User: The target is a MerR family DNA-binding transcriptional regulator from unclassified Bacillota.

Target sequence: MRLHGPDEPVYTIGVAARLLGVNPQTLRQIEREGLLEPARTEANMRLYSQNDLMLLQRICFLVREEGVNLAGVKMILQIESKHGNTTIRYREVTQRVSRGARPDEGNGNS

Starting antibody Fv, numbered sequentially along each chain (H: heavy, L: light): VH: QVQLVQSGAEVKKPGASVKVSCKAFGYTFTDKSIHWVRQAPGQGLEWVGWIRPNNGKTNYAQKFQGRVTMTRDTSISTAYMELSRLRSDDTAVYYCARVELRTAGLDIWGQGTMVTVSS VL: DIQMTQSPSSVSASVGDRVTIACRASESILQALNWYQQRPGKAPQLLIYAASNLESGVPSRFSGSGSGTDFTLTINSLQPEDFATYYCQQSLSNERTFGGGTKLEIK

Structure prediction before any mutation:
């Protein structure tokens, strides 16, 4: 029986981390990198939807099994979002991230 | 054309080691991990582990920890799986397979290598 | 680790039949489930990824559904080439695991 829609935020960070086999700090770091922004309760607790968990599962696969760091995951997801699903050259993205591309151009615009 | 080509069948005695090779064609070998899966005669599939070709990092199923070693030679686009201290219940077809990053699925499989362990 | 249980272990069916194969995980794997087809004497082939998405080149008579712990593979009009063994695999945890397989035989 399904009580909630797939976009409804219902999973706490502890439950989400357990389902994904990671510690909660990993999920906080994913949020800090701008990869996924969970909903918040009035008490400022993070809540994840089922669709959020599916995106997190993809992120965890890229990090854990393929060794892509979070900056590289961000680039991959941005490229996929912009160009669809088939034009990514993972070698070029992975090389850029592996050589320690520096994001020292901060995010302090405007 | 993307394919994985494995070394030929092996017959070994208990206590020996076997090293199976898996050569990649038609894609950049270092871009995607290689998984190893075995299948004993008449049985199901059993995951052995994976190797990342770009840096050599591995992850093994607990059952094989201490007996399996996965390596690669990026100059010839080849992955290897070595299983030591062979027992008769290691008799199986050993497959290598490539992971596809978009799907997390094993999208390309080698033809399999039969390893027979008998006294 | 996460155990995957397939049922039935075998099924007999005729060409044109609709067949449903079940796969159950011992704990939630979200939608991180793949299905493979293995014809006799051949390597497995990826059929479905992320529970419900068809791999390229897979006929539309195949479909997958499910989330969490309960998953199904459905074949809507069996063809002679569909008589094979089907395996589910979870890809959520560090140690991937396969189901025990379901052998689909001609009646």
């Amino acid at each position: 029986m399904r009580l909630h829609g797939p976009d409804e935020p219902v999973y706490t960070i502890g439950v989400a981390a357990r389902l994904l086999g990671v510690n909660p700090q990993t999920l906080r770091q994913i949020e800090r990198e701008g990869l996924l922004e969970p909903a918040r309760t009035e008490a400022n607790m993070r809540l994840y939807s089922q669709n959020d968990l599916m995106l997190l599962q993809r992120i965890c696969f890229l990090v854990r099994e393929e060794g892509v760091n979070l900056a590289g995951v961000k680039m991959i997801l941005q490229i996929e979002s912009k160009h669809g699903n088939t034009t990514i050259r993972y070698r070029e993205v992975t090389q850029r991230v592996s050589r320690g591309a520096r994001p020292d151009e901060g995010n302090g615009n405007s | 054309q993307v394919q994985l080509v494995q070394s030929g069948a092996e017959v070994k005695k208990p206590g020996a080691s076997v090293k199976v090779s898996c050569k990649a064609f038609g894609y950049t070998f270092t871009d995607k991990s290689i998984h190893w899966v075995r299948q004993a005669p008449g049985q199901g599939l059993e995951w052995v582990g994976w190797i990342r070709p770009n840096n050599g990092k591995t992850n093994y199923a607990q059952k094989f920890q201490g007996r399996v070693t996965m390596t690669r030679d990026t100059s010839i686009s080849t992955a290897y799986m070595e299983l030591s201290r062979l027992r008769s219940d290691d008799t199986a077809v050993y497959y290598c397979a490539r992971v596809e990053l978009r799907t997390a699925g094993l999208d390309i499989w080698g033809q399999g290598t039969m390893v027979t362990v008998s006294s | 680790d996460i155990q995957m249980t397939q049922s039935p272990s075998s099924v007999s069916a005729s060409v044109g039949d609709r067949v449903t194969i079940a796969c159950r995980a011992s704990e939630s794997i979200l939608q991180a489930l793949n299905w493979y087809q293995q014809r006799p004497g051949k390597a497995p082939q990826l059929l479905i990824y992320a529970a419900s998405n068809l791999e390229s080149g897979v006929p539309s008579r195949f479909s997958g559904s499910g989330s969490g712990t309960d998953f199904t593979l459905t074949i809507n009009s069996l063809q002679p080439e569909d008589f094979a063994t089907y395996y589910c695999q979870q890809s959520l945890s560090n140690e991937r695991t396969f189901g025990g397989g379901t052998k689909l035989e001609i009646k």

Advisor: All structures and binding effects described here are predicted rather than measured.

User: What does L:Arg96Thr do?

Advisor: It scores far below the starting design. L:Arg96, in CDR-L3, forms a salt bridge with target Glu65, and with threonine there is no reliable binding pose. A short, neutral side chain presumably cannot substitute for that charge pair. The start remains the template, the best design so far.

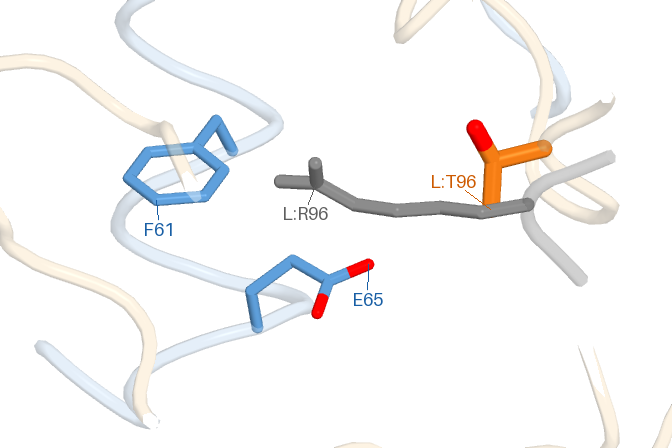
L:Arg96Thr is shown with the old side chain gray, the new one orange, and target Phe61 and Glu65 blue. Throughout, dashed lines are the polar contacts of just the one model drawn; the description keeps to bonds found in a majority of the models.

User: And L:Arg96Pro?

Advisor: This too is expected to hurt greatly, and the antibody cannot be placed with confidence. Proline may strain the loop, but the loss it shares with threonine is the positive charge facing target Glu65.

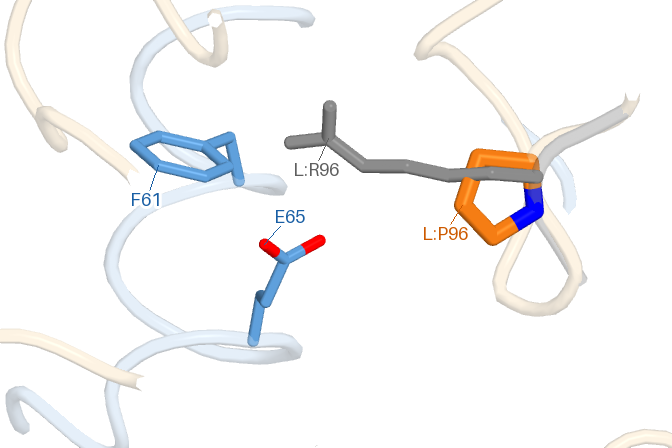
L:Arg96Pro is overlaid on the template's pose near target Phe61 and Glu65.

User: What about H:Arg102Tyr with L:Leu30Val?

Advisor: The pair is predicted to destabilize the complex severely. In the template, H:Arg102 of CDR-H3 hydrogen-bonds through its backbone to target Arg58 and rests against Asn85, while L:Leu30 of CDR-L1 touches target Leu53 and Gln57. The variant has no dependable pose, and either replacement could be responsible.

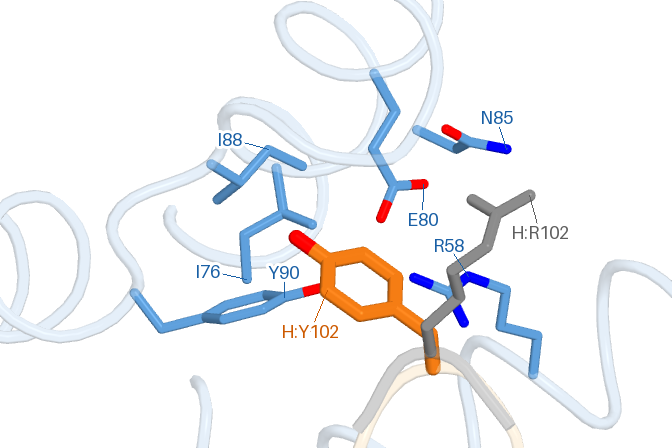
H:Arg102Tyr is overlaid on the template's pose near target Arg58, Glu80, Asn85 and Tyr90.

User: How do H:Leu101Ala and L:Asn94Asp fare together?

Advisor: They score far below the template, leaving the pose uncertain. H:Leu101 in CDR-H3 lies against target Phe61, Glu66 and Tyr90, with its backbone bonded to Arg58. L:Asn94 in CDR-L3 hydrogen-bonds to target Arg64. Alanine removes hydrophobic bulk and aspartate removes a hydrogen-bond donor, but their effects cannot be separated.

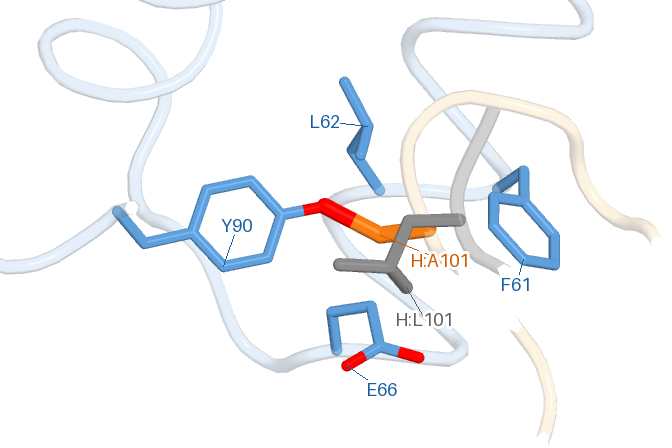
H:Leu101Ala appears among target Phe61, Leu62, Glu66 and Tyr90.

User: What happens with H:Asp31Asn?

Advisor: It scores about level with the template and is not kept. Both side chains rest on target Arg91 from CDR-H1, suggesting that the negative charge adds little here.

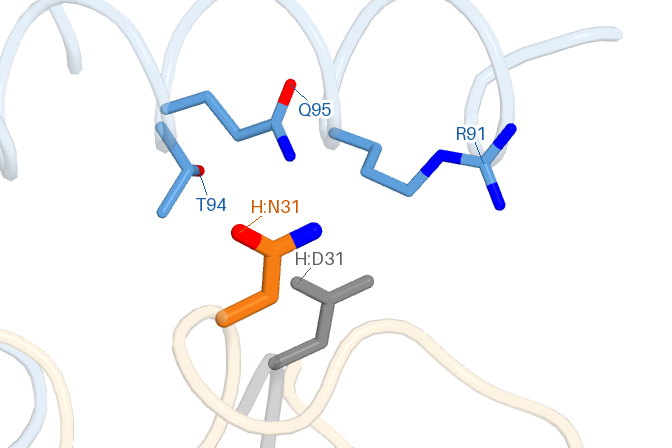
H:Asp31Asn is shown beside target Arg91, Thr94 and Gln95.

User: And L:Gln31Phe?

Advisor: This replacement is expected to help, and the variant becomes the template. Glutamine at this CDR-L1 position touches target Met54. Phenylalanine keeps that contact, reaches Gln50 and forms a backbone hydrogen bond to Gln57. Its broad ring probably covers this helical surface more fully. Elsewhere, the L:Ala32 backbone gains a bond to target Gln57, and H:Leu101 meets target Leu62.

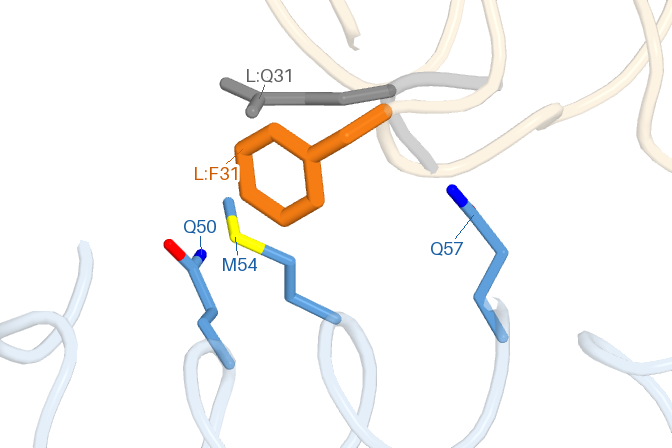
L:Gln31Phe appears with target Gln50, Met54 and Gln57.

User: What does L:Leu92Phe do on that template?

Advisor: It scores above the template and is carried forward. Leucine, in CDR-L3, only grazes target Leu19, Leu20, Gln57 and Arg64, whereas phenylalanine settles against Leu20. The larger side chain seems to close a gap to a hydrophobic patch. L:Leu30 also picks up contact with target Gln57.

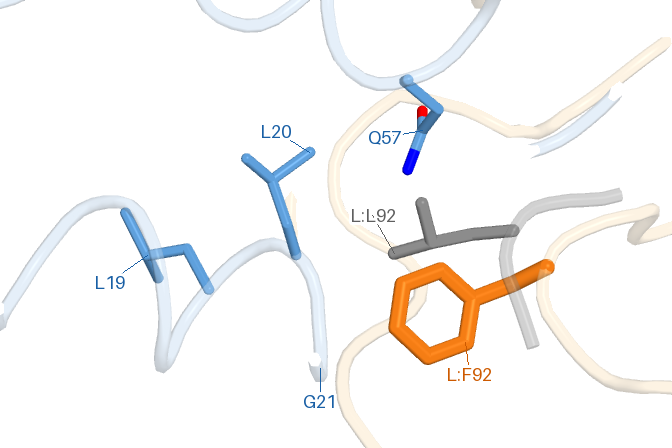
L:Leu92Phe is shown near target Leu19, Leu20, Gly21 and Gln57.

User: How about H:Ala104Val?

Advisor: Strong destabilization of the complex is predicted. This CDR-H3 alanine sits against target Phe61, and valine yields no trustworthy pose. The space may be too tight for a branched side chain.

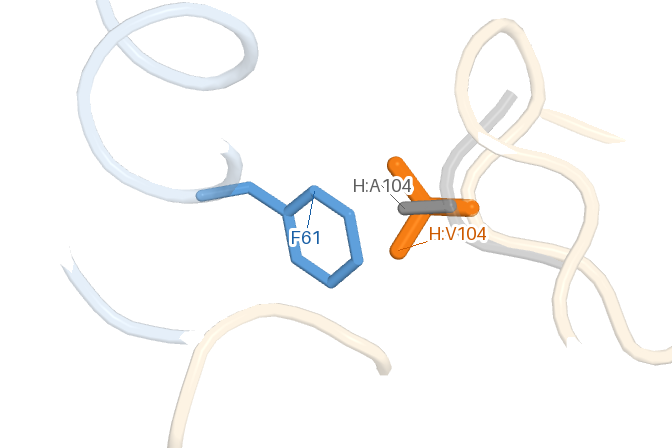
H:Ala104Val appears beside target Phe61.

User: And H:Arg52Ser?

Advisor: The variant scores far below the template. From CDR-H2, arginine hydrogen-bonds to the backbone of target Arg64 and Glu65 and leans on Glu66. Serine is probably too short to reach this helix end, though the variant's pose is too uncertain to confirm that.

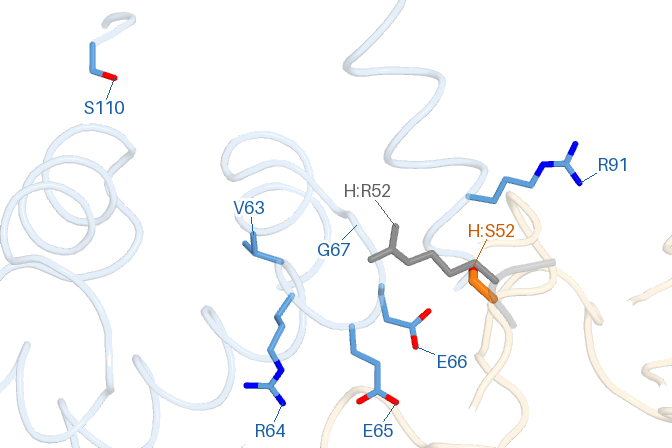
H:Arg52Ser is shown with target Arg64, Glu65, Glu66 and Gly67.

User: What comes of combining H:Lys32Met and L:Ser91Trp?

Advisor: Together they are predicted to stabilize the complex, and both enter the template. L:Ser91 in CDR-L3 has no persistent target contact, while tryptophan lies against target Gln57 and Phe61. The L:Ile29 backbone also gains a bond to target Gln57. In CDR-H1, H:Lys32 rests on target Tyr90, whereas methionine merely brushes Glu66 and Tyr90. Added aromatic packing is a plausible explanation, but neither replacement is tested alone, so the credit belongs to the pair.

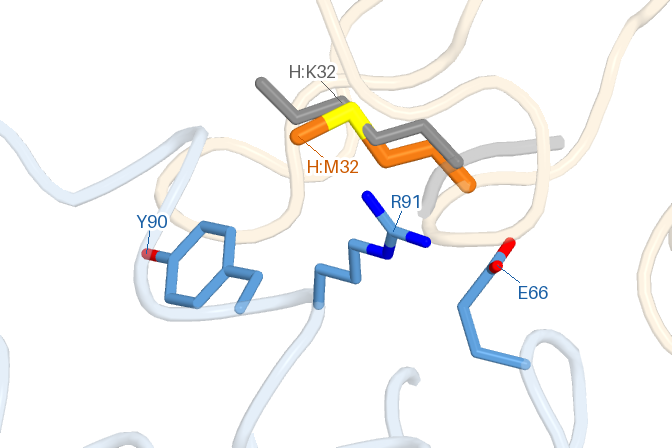
H:Lys32Met appears near target Glu66, Tyr90 and Arg91.

User: What about H:Asn54Ile?

Advisor: It is expected to make little difference, so the template stands. The CDR-H2 asparagine skims target Ser98, and isoleucine contacts Thr94 instead. A new contact need not bring a predicted gain.

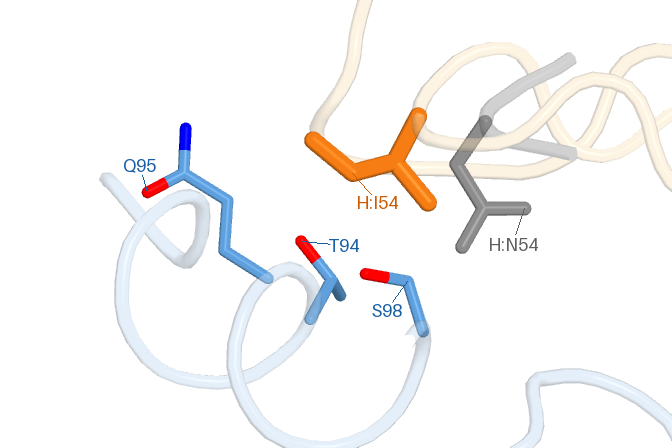
H:Asn54Ile is shown beside target Thr94, Gln95 and Ser98.

User: How does H:Ser33Lys fare?

Advisor: It is expected to hurt badly. This CDR-H1 serine hydrogen-bonds to target Glu66 through both backbone and side chain. Lysine forms salt bridges with target Glu65 and Glu66, but the pose shifts. Despite further new contacts, including a salt bridge from H:Arg52 to target Glu66, H:His35 loses its bond to target Glu65, H:Arg52 its bond to target Arg64, and H:Val99 its contact with target Phe61. Fitting the long side chain apparently costs more than its charge returns.

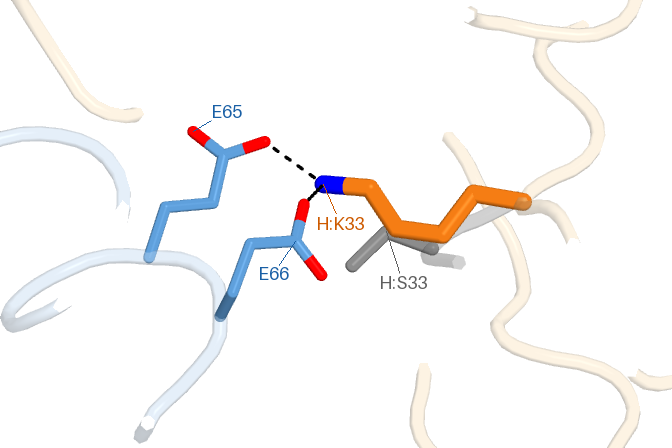
H:Ser33Lys appears with target Glu65 and Glu66.

User: And L:Phe31Glu?

Advisor: This scores below the template. Glutamate still touches target Met54 and forms a salt bridge with Arg2, but gives up the Gln50 contact and the backbone bond to Gln57. Nearby, L:Ile29 loses its bond to target Gln57, and L:Leu30 leaves target Leu19 and Leu20. The charge pair and some added heavy-chain packing seem not to offset a looser CDR-L1.

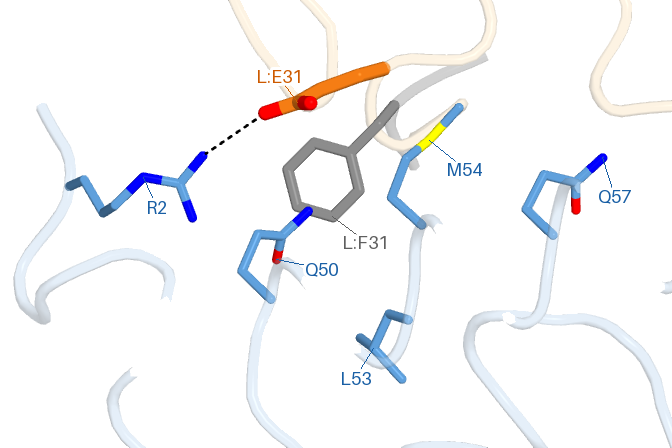
L:Phe31Glu is shown among target Arg2, Gln50, Met54 and Gln57.

User: What do H:Arg102Leu and L:Leu30Asp do together?

Advisor: They are predicted to destabilize the complex greatly, and no convincing pose emerges. In the template, the H:Arg102 backbone bonds to target Arg58, and L:Leu30 nestles among target Leu19, Leu20, Leu53 and Gln57. Aspartate would likely suit that leucine patch poorly, but the heavy-chain replacement may also contribute.

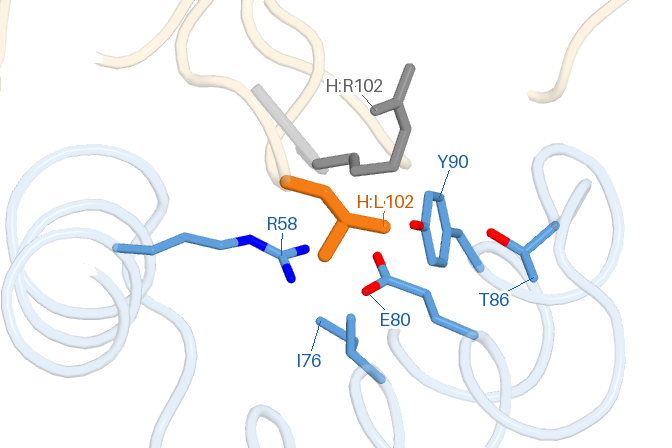
H:Arg102Leu is overlaid on the template's pose near target Arg58, Ile76, Glu80 and Tyr90.

User: What happens with L:Phe31Ser?

Advisor: Serine scores far below phenylalanine. It retains the contact with target Met54 and the backbone bond to Gln57 but, like glutamine and glutamate, misses Gln50. This suggests that the ring's coverage matters, although the contacts do not fully explain so large a drop.

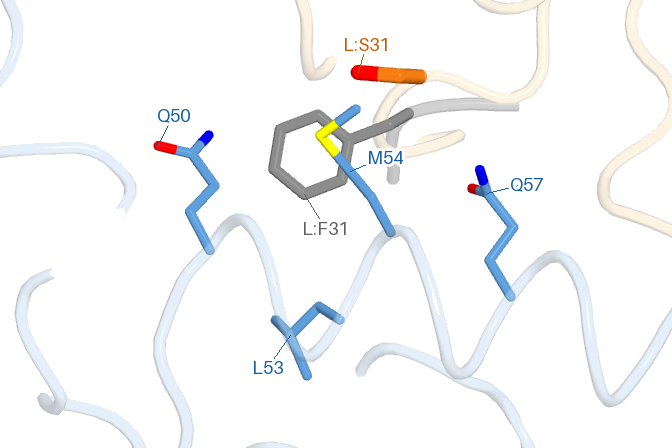
L:Phe31Ser appears beside target Gln50, Leu53, Met54 and Gln57.

User: And H:Arg52Tyr?

Advisor: It is expected to hurt severely. Tyrosine still leans on target Glu66 and bonds to its backbone, but arginine's bonds to the Arg64 and Glu65 backbone are gone. New bonds from H:Ser33 to target Glu65 and from L:Trp91 to target Arg64 do not compensate. Taken with serine, this suggests that the helix end favors arginine's reach and positively charged hydrogen-bond donors.

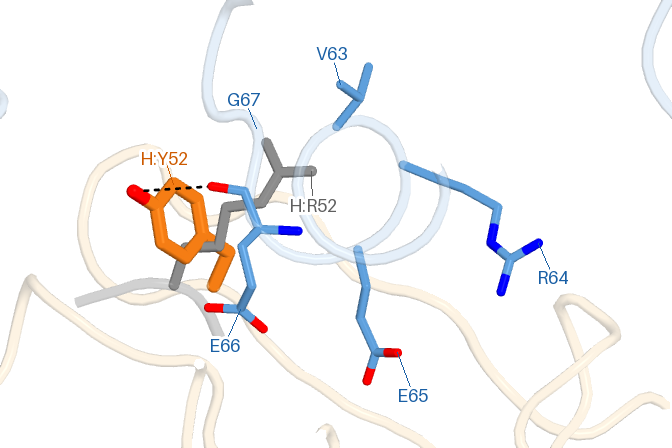
H:Arg52Tyr is shown near target Arg64, Glu65, Glu66 and Gly67.

User: Which design is best overall?

Advisor: The variant carrying H:Lys32Met, L:Gln31Phe, L:Ser91Trp and L:Leu92Phe. It scores far above the start and has a confidently predicted interface.

Its sequence: VH: QVQLVQSGAEVKKPGASVKVSCKAFGYTFTDMSIHWVRQAPGQGLEWVGWIRPNNGKTNYAQKFQGRVTMTRDTSISTAYMELSRLRSDDTAVYYCARVELRTAGLDIWGQGTMVTVSS VL: DIQMTQSPSSVSASVGDRVTIACRASESILFALNWYQQRPGKAPQLLIYAASNLESGVPSRFSGSGSGTDFTLTINSLQPEDFATYYCQQWFSNERTFGGGTKLEIK

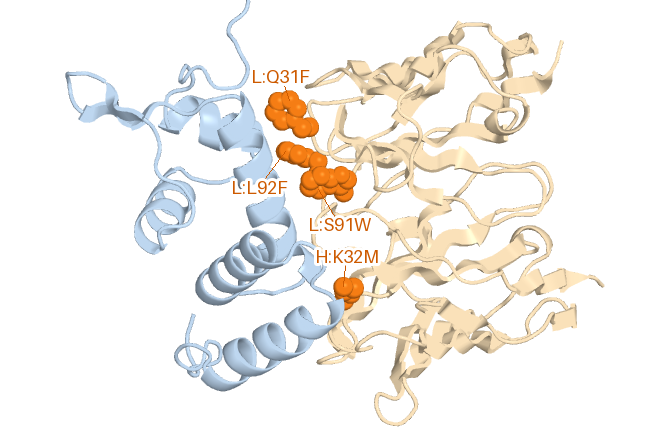
The whole final complex shows the target in pale blue and the binder in pale orange, with side chains that differ from the start as orange spheres.

User: What does this target want from a binder?

Advisor: The predictions favor aromatic light-chain residues against the target's helices: L:Phe31 on Gln50 and Met54, L:Phe92 on Leu20, and L:Trp91, assessed only alongside H:Lys32Met, on Gln57 and Phe61. Beside them, L:Leu30 covers the leucine patch and the CDR-L1 backbone bonds to target Gln57.

They also favor closely fitted polar partners for target Arg64 through Glu66: L:Arg96 for the salt bridge, H:Arg52 for bonds to the backbone, and a small H:Ser33. CDR-H3 supplies a compact H:Ala104 against target Phe61, a hydrophobic H:Leu101 and backbone bonds to target Arg58, though H:Leu101, H:Arg102 and L:Leu30 are varied only in paired replacements.

The predictions argue against replacing L:Arg96 or H:Arg52, enlarging H:Ser33 or H:Ala104, and trading L:Phe31 for a small or acidic residue. They do not favor a new salt bridge that comes at the expense of the surrounding fit.